# Designing a minibinder for a Klebsiella pneumoniae aldolase/adducin family protein

How can a small protein grip a surface that mixes polar strand backbone, greasy side chains and charges? Hydrogen-bonding groups need partners when water is displaced, while hydrocarbon needs a close fit. The site on this class II aldolase/adducin family protein from Klebsiella pneumoniae poses both problems to a 94-residue minibinder.

Target sequence: ASDLLVLNADDESCAARPDVDATAWAIHGQIHQRLPDVRVVLHLHPVYTTSLACLATPQILPIDQNTARYFNRVAVDTLYGGMADTAAEGARLAGLLTDKRRLLMGNHGVLVTAPTIGEAFDDIWTLERACQILITAWSTGQPLKVL

Starting binder: GDDDDDWRYFRFYDKDGDHITLIARPNNVSIHVDEDDIDKLFEKIAKFLAKALKNNDDDDKDARKFLKELLDEFLKKFKDFGFFDDDDLDFLFS

The two are predicted to dock like this:
Amino acid sequence: ASDLLVLNADDESCAARPDVDATAWAIHGQIHQRLPDVRVVLHLHPVYTTSLACLATPQILPIDQNTARYFNRVAVDTLYGGMADTAAEGARLAGLLTDKRRLLMGNHGVLVTAPTIGEAFDDIWTLERACQILITAWSTGQPLKVL
Amino acid sequence: GDDDDDWRYFRFYDKDGDHITLIARPNNVSIHVDEDDIDKLFEKIAKFLAKALKNNDDDDKDARKFLKELLDEFLKKFKDFGFFDDDDLDFLFS
């Protein structure tokens, strides 16, 4: 019953509060502040997308219609994704989303942005299935047929 | 005004300590979910939003309206994916 807080976005001390997730505050606050057309930010650790983010070169190759949808349309942050709890780090990540709606966060997970929650949800679902296809094909050790 | 800069922060926990963090303004929302199984993501989000509505009855009518609209949009899309039928939805609100 006491889980609701009303916090001012300009109050930098909010990230230090023990009842606030500093990582969520730093990343999501900066994305919404810097990218005003972004209405929804969804951050998750789905298995196959996160597996892709753990590769040295986490690029979605176009090996079918689902993966082709994401070729060159996913930003990649290859930096180790430890403490993403500062406004400067949030601003850096938001910069990677200037012309992309998806961000693979190295060794961590993925973040998608969208105009609606339905679109964000569709996108993460479809992205995870594309990553599943790609990771599964890679696991065979056979050459990929890239479109 | 200054009220447009106010953020509504919700943090919800299940019994295993997993959580959803939701940061919302009138025109935008951020959802951070501690769940790696995409098939369970929809159910976890719906449960937490329903719990938030129940736990924030009339304390903040604007926040309640926002949470209800967000839950309605999510459940509409969730039905499109076919994860829940009407009986499952009744369970979530019981």

All structures and outcomes here are computed predictions, not laboratory measurements. Each variant is built on and compared with the current lead, initially the starting binder. Edits are always in the binder.

1. What follows from glutamate in place of Ser30, in the third strand, and tryptophan in place of Phe78, in the second helix? The pair is predicted to be neutral and is not kept. Glu30 preserves hydrogen bonding to the target's His28 and reaches its Ala24, Ile27 and Val41, but loses serine's bond to target His32. Trp78 finds no steady partner. Gains and losses may cancel.

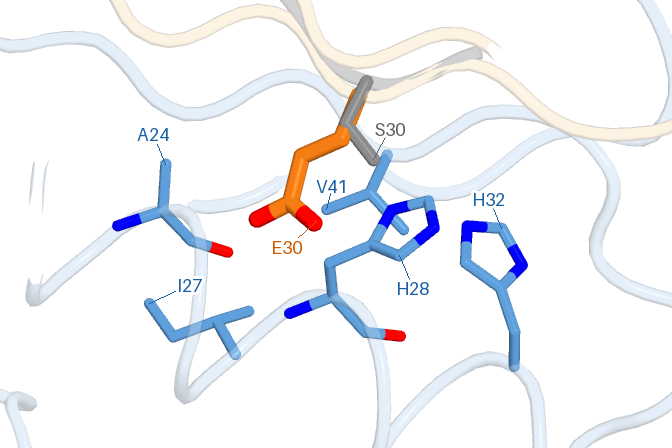
Glutamate in place of Ser30 near target Ala24, Ile27, His28, His32 and Val41, with the old side chain gray, the new one orange and target residues blue. Throughout, dashed lines are the polar contacts of just the one model drawn; a bond that most other predictions lack is treated as absent in the text.

2. How does arginine fare in place of both His19, in the second strand, and Ala63, in the second helix? The variant scores level with the current lead, which stays. His19 only grazed the target's Asp21, and Ala63 rested on its Leu4. Neither arginine can be placed reliably, so the contacts offer no explanation.

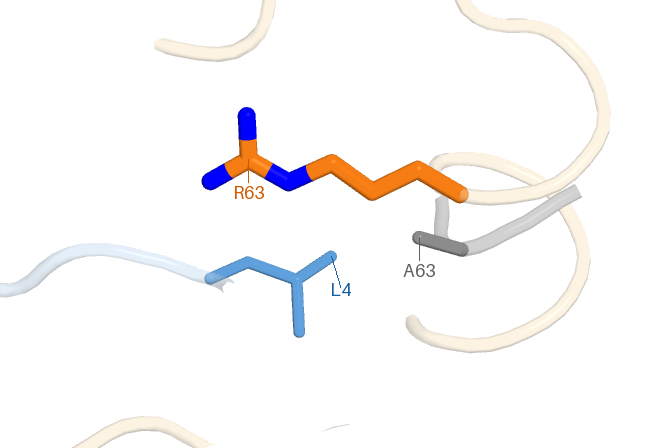
Arginine in place of Ala63, with target Leu4.

3. What about threonine in place of Thr-neighboring strand residue His32 and leucine in place of Phe74, in the second helix? Together they are predicted to be beneficial and are carried forward. Thr32 still lies against the target's His43 and adds a hydrogen bond to its His28. Leu74, like the phenylalanine, meets target Phe121. The new bond and threonine's preference for strands may help, but neither edit is tested alone.

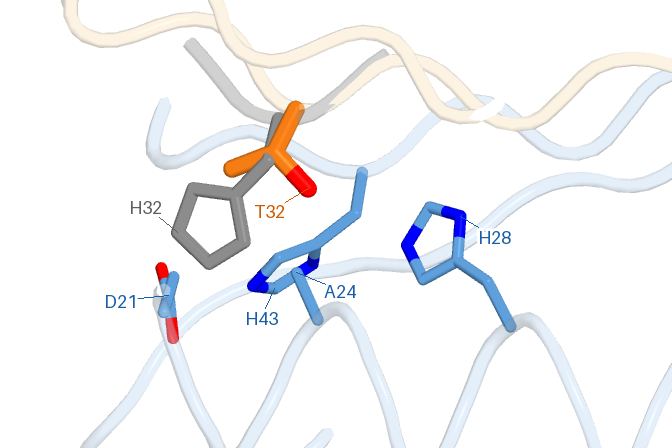
Threonine in place of His32, with target Asp21, Ala24, His28 and His43.

4. What does serine in place of Leu41, in the first helix, do? It is predicted to strengthen binding and joins the current lead. Leucine touched the target's Leu44 and Phe121; serine reaches only Leu44. Meanwhile, binder Val33 gains a backbone hydrogen bond to target His45, binder Ile38 meets target Pro46, and binder Asp39 bonds to target Trp125. Although other contacts lapse, less bulk may let the helix settle more favorably.

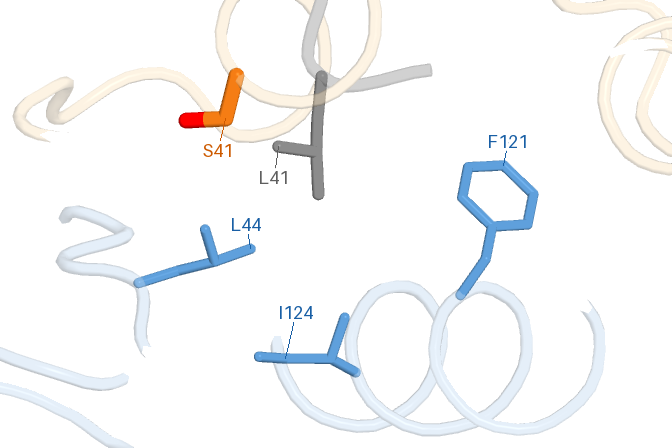
Serine in place of Leu41, with target Leu44, Phe121 and Ile124.

5. What happens with asparagine in place of loop residue Asp36, leucine in place of Phe42 and lysine in place of Glu73, the latter two in helices? This variant scores below the current lead and is dropped. Phe42 spanned the target's Leu42, Leu44, Phe121 and Ile124, whereas leucine reaches only Phe121. Lys73 loses glutamate's hydrogen bonds to target Thr116 and Gly118. Either loss could outweigh Asn36's added bond to the backbone of target His45.

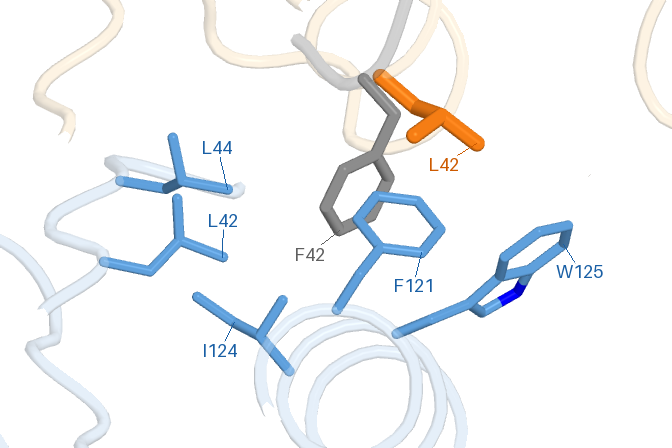
Leucine in place of Phe42, with target Leu42, Leu44, Phe121, Ile124 and Trp125.

6. How does aspartate in place of Arg8, in the first strand, compare? The charge reversal is predicted to be neutral and is not adopted. Arginine lay across the target's Leu4 and Val6. Asp8 instead hydrogen-bonds to the backbone at target Leu7 and Ala9, while binder Trp7 and Tyr9 lose their strand pairing. The strand seems to trade one pairing for a comparable one.

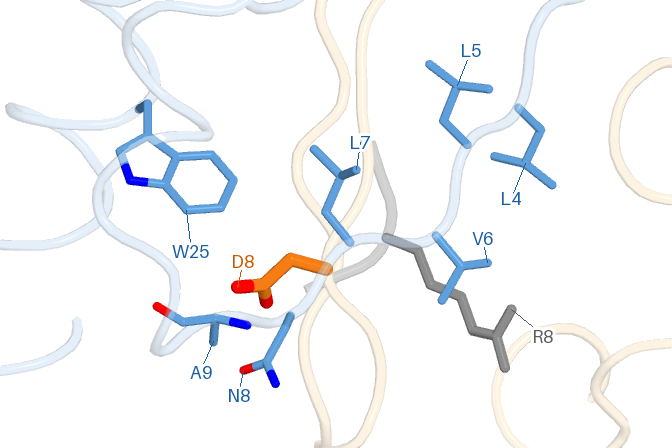
Aspartate in place of Arg8, with target Leu4 through Ala9 and Trp25.

7. What comes of tryptophan in place of Val33, in the third strand? It is predicted to weaken binding greatly, so valine stays. Trp33 still pairs with the target's His43 and touches its Leu44, but the backbone bond to its His45 disappears. Binder Ser41 and Phe42 also lose target Leu44, suggesting that the large ring pushes the first helix aside.

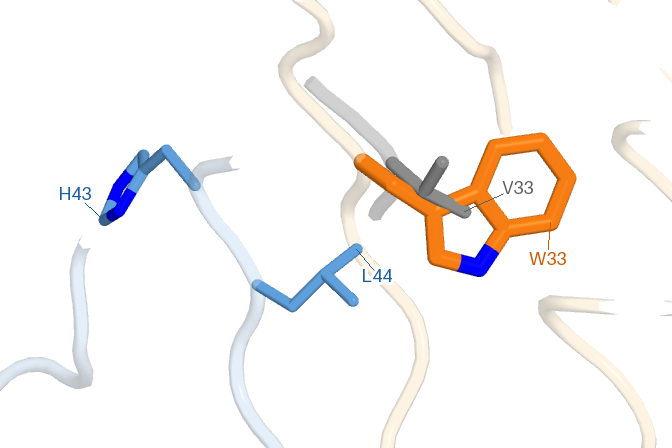
Tryptophan in place of Val33, with target His43 and Leu44.

8. And tyrosine in place of Asp6, in the first strand, with isoleucine in place of loop residue Phe83? The variant scores above the current lead and replaces it. Tyr6 extends contact from the target's Val6 to its Asn8, while position 83 shifts from target Trp125 to Phe121. Either could improve the covering of nonpolar surface; their shares are unknown.

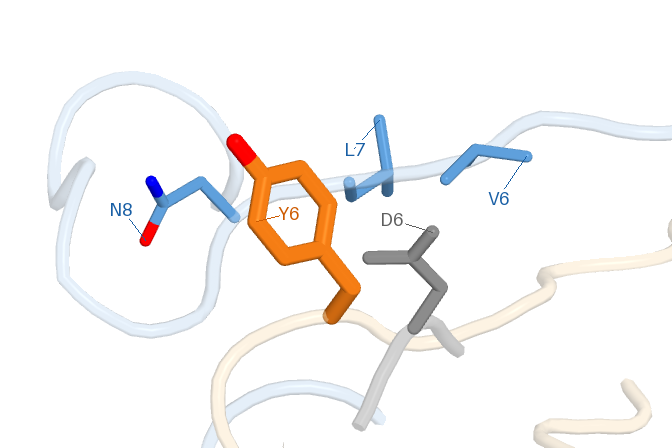
Tyrosine in place of Asp6, with target Val6, Leu7 and Asn8.

9. What results from lysine in place of Asn28, in the third strand, and serine in place of loop residue Glu35? The pair is predicted to be deleterious and is set aside. Lys28 keeps contact with the target's His32 and Arg39, adding a bond to the His32 backbone. Position 35 is only marginally in contact either way. Repulsion between lysine and Arg39 is possible, but the serine could also be responsible.

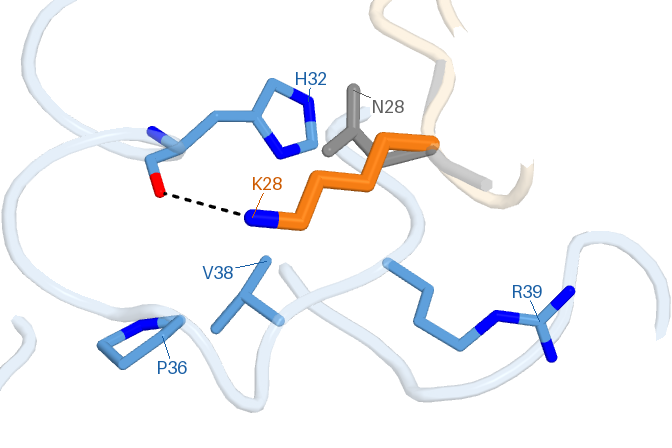
Lysine in place of Asn28, with target His32, Pro36, Val38 and Arg39.

10. How do leucine in place of Ile31, in the third strand, and glycine in place of loop residue Asn55 perform? They score below the current lead and are discarded. Leu31 retains backbone pairing with the target's Val41 and His43 and contact with its Leu42. Gly55 loses just a faint touch on target Ser2. Contacts explain little, though leucine's lower strand preference or glycine's flexibility might matter.

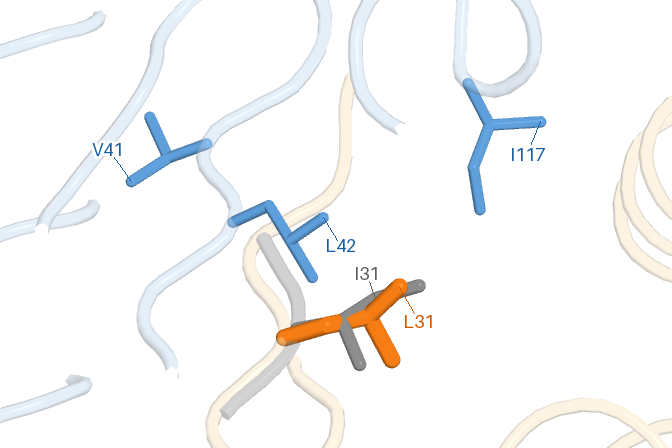
Leucine in place of Ile31, with target Val41, Leu42 and Ile117.

11. What is the effect of methionine in place of Ile45, in the first helix? The edit is predicted to be strongly deleterious and is not retained. Isoleucine only brushed the target's Leu42, Leu44 and Ile117. Methionine reaches target Phe121, but binder Phe42 loses target Leu42 and binder Leu74 loses target Ile117. The longer chain may disturb its neighbors' fit.

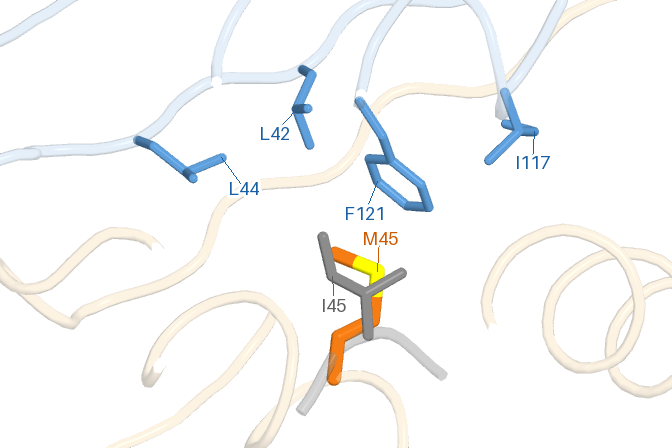
Methionine in place of Ile45, with target Leu42, Leu44, Ile117 and Phe121.

12. What about lysine in place of Tyr6, in the first strand, with asparagine in place of loop residue Asp59? No appreciable change in binding is predicted, and the current lead stands. Lys6 keeps the target's Val6 but not its Asn8, and Asn59 leaves target Leu4. A ring at position 6 therefore appears dispensable, at least in this combination.

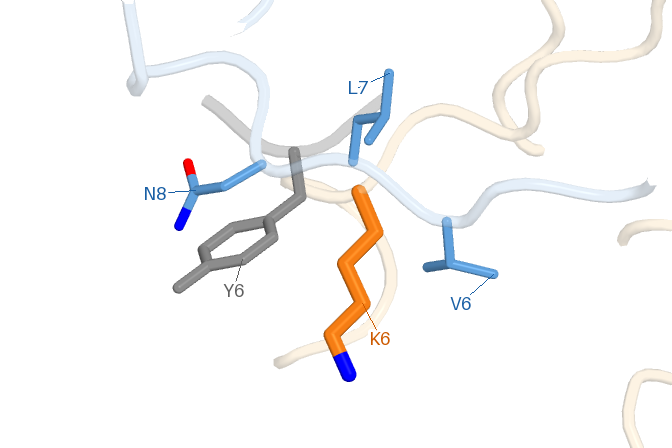
Lysine in place of Tyr6, with target Val6, Leu7 and Asn8.

13. What follows from lysine in place of Arg11 in the first strand, glycine in place of loop residue Asn27 and leucine in place of Ile38 in the first helix? The combination is predicted to strengthen binding and becomes the current lead. Position 11 leaves the target's Asp19 and pairs backbones with its Asp3. Leu38 adds target Ile124 to existing contacts with Pro46, Trp125 and Glu128. Gly27 gives up a backbone bond to target Arg39. Extended pairing and fuller packing are plausible causes, though neither is isolated.

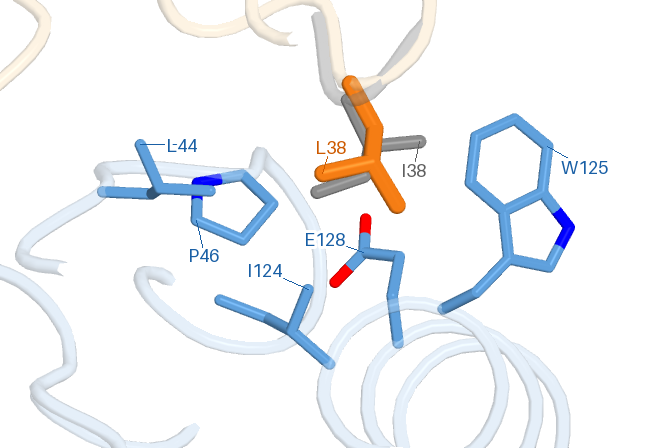
Leucine in place of Ile38, with target Leu44, Pro46, Ile124, Trp125 and Glu128.

14. How do lysine in place of Asp5 and serine in place of Glu35, both in loops, fare with asparagine in place of Thr21, in the second strand? The variant scores far below the current lead and is abandoned. Lys5 removes a like-charge encounter with the target's Asp10, Asn21 bonds to target Asp21, and Ser35 remains peripheral. However, binder Tyr6 loses its bond to target Asn8, and binder Trp7 leaves target Ala9. The first strand may be unsettled, but these shifts hardly explain so large a drop.

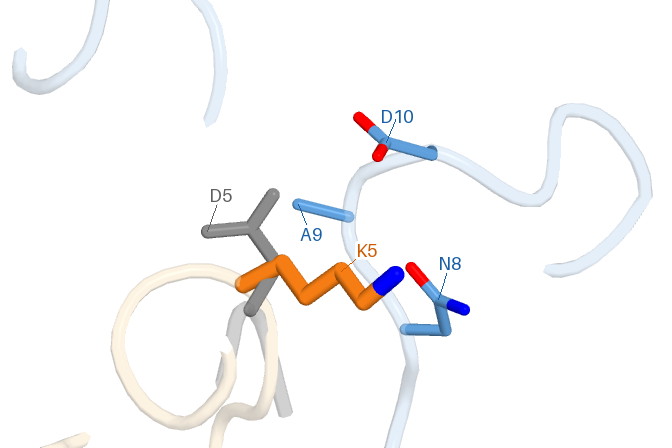
Lysine in place of Asp5, with target Asn8, Ala9 and Asp10.

15. What does leucine in place of Ile23, in the second strand, bring? Much weaker binding is predicted, so isoleucine remains. Both isomers touch the target's Trp25 and His28, but with leucine, binder Trp7 loses His28 and binder Tyr6 loses its bond to target Asn8. Isoleucine's branching close to the backbone may support the strand and position Trp7.

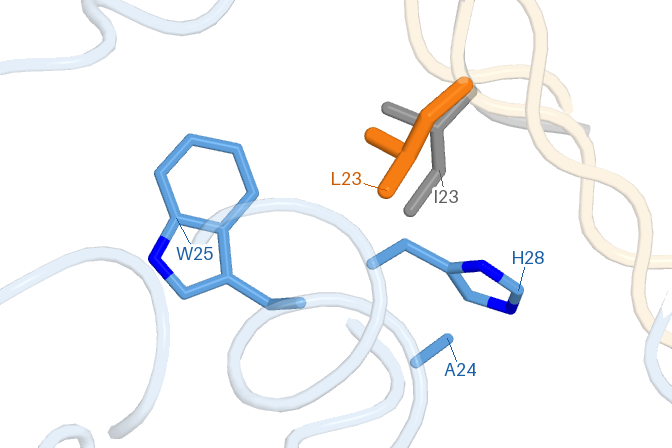
Leucine in place of Ile23, with target Ala24, Trp25 and His28.

16. What happens when serine in place of Glu35 accompanies glutamine in place of Glu73, in the second helix? The pair is predicted to be highly deleterious and is left behind. Gln73 bonds to the backbone of the target's Ile117 and Gly118 but loses glutamate's bond to its Thr116. A negative charge may suit this spot, where a target helix begins. Ser35 still just skims target His45, so any cost of that edit is unexplained.

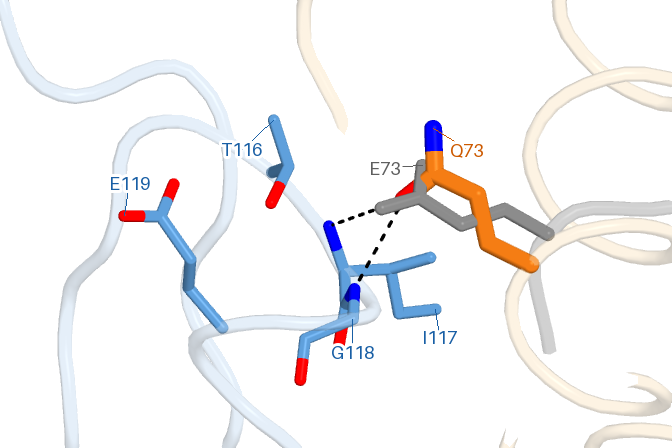
Glutamine in place of Glu73, with target Thr116, Ile117, Gly118 and Glu119.

17. And glutamine in place of Glu73 with asparagine in place of Thr21? This variant scores below the current lead, which is kept. Asn21 gains a bond to the target's Asp21 and touches its Ala24, while Gln73 again loses target Thr116. The drop is smaller than with Ser35, hinting that Glu35 matters, although each partner edit may contribute.

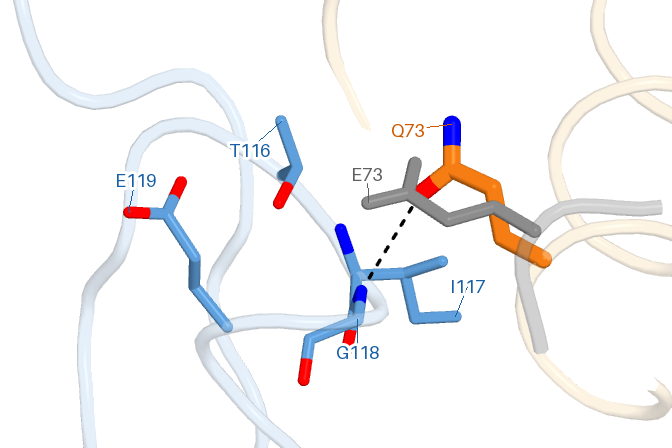
Glutamine in place of Glu73 in the Asn21 variant, with target Thr116, Ile117, Gly118 and Glu119.

The best design overall is variant 13, carrying Tyr6, Lys11, Gly27, Thr32, Leu38, Ser41, Leu74 and Ile83. It scores far above the starting binder, with a confidently predicted interface.

Final binder: GDDDDYWRYFKFYDKDGDHITLIARPGNVSITVDEDDLDKSFEKIAKFLAKALKNNDDDDKDARKFLKELLDELLKKFKDFGIFDDDDLDFLFS

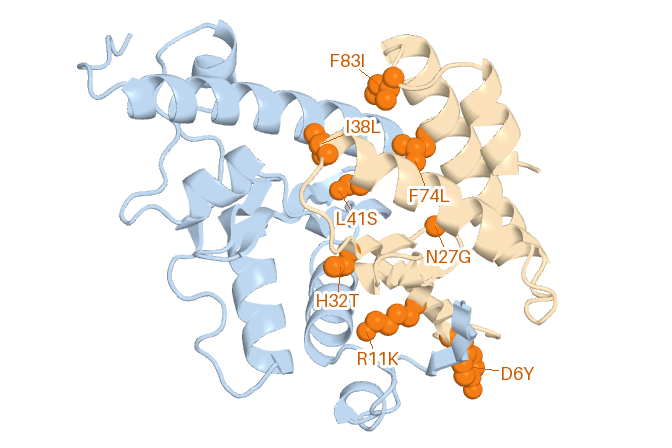
The whole final complex, with the target pale blue, the binder pale orange and side chains that differ from the start as orange spheres.

The predictions favor a binder that pairs backbones along two target stretches: binder positions 5 to 11 with target Asp3 to Ala9, and positions 29 to 33 with target Arg39 to His45. Branched strand residues suit this arrangement, especially Ile23 and Val33, and possibly Ile31 and Thr32. Binder Trp7 and Ile23 cover the target's Trp25 and His28, while positions 6 and 8 appear more tolerant.

Over the nonpolar patch around target Leu44, Phe121, Ile124 and Trp125, the favored design places Leu38, Phe42, Leu74 and Ile83, with small serine at 41 and isoleucine at 45. At the rim, binder Glu73 bonds to target Thr116 and Gly118, and binder Lys77 forms a salt bridge with target Asp122.

The predictions argue most clearly against tryptophan at 33, methionine at 45 and leucine at 23. Replacing Glu35 or Glu73 also warrants caution, since every such variant scores lower, though always alongside other edits.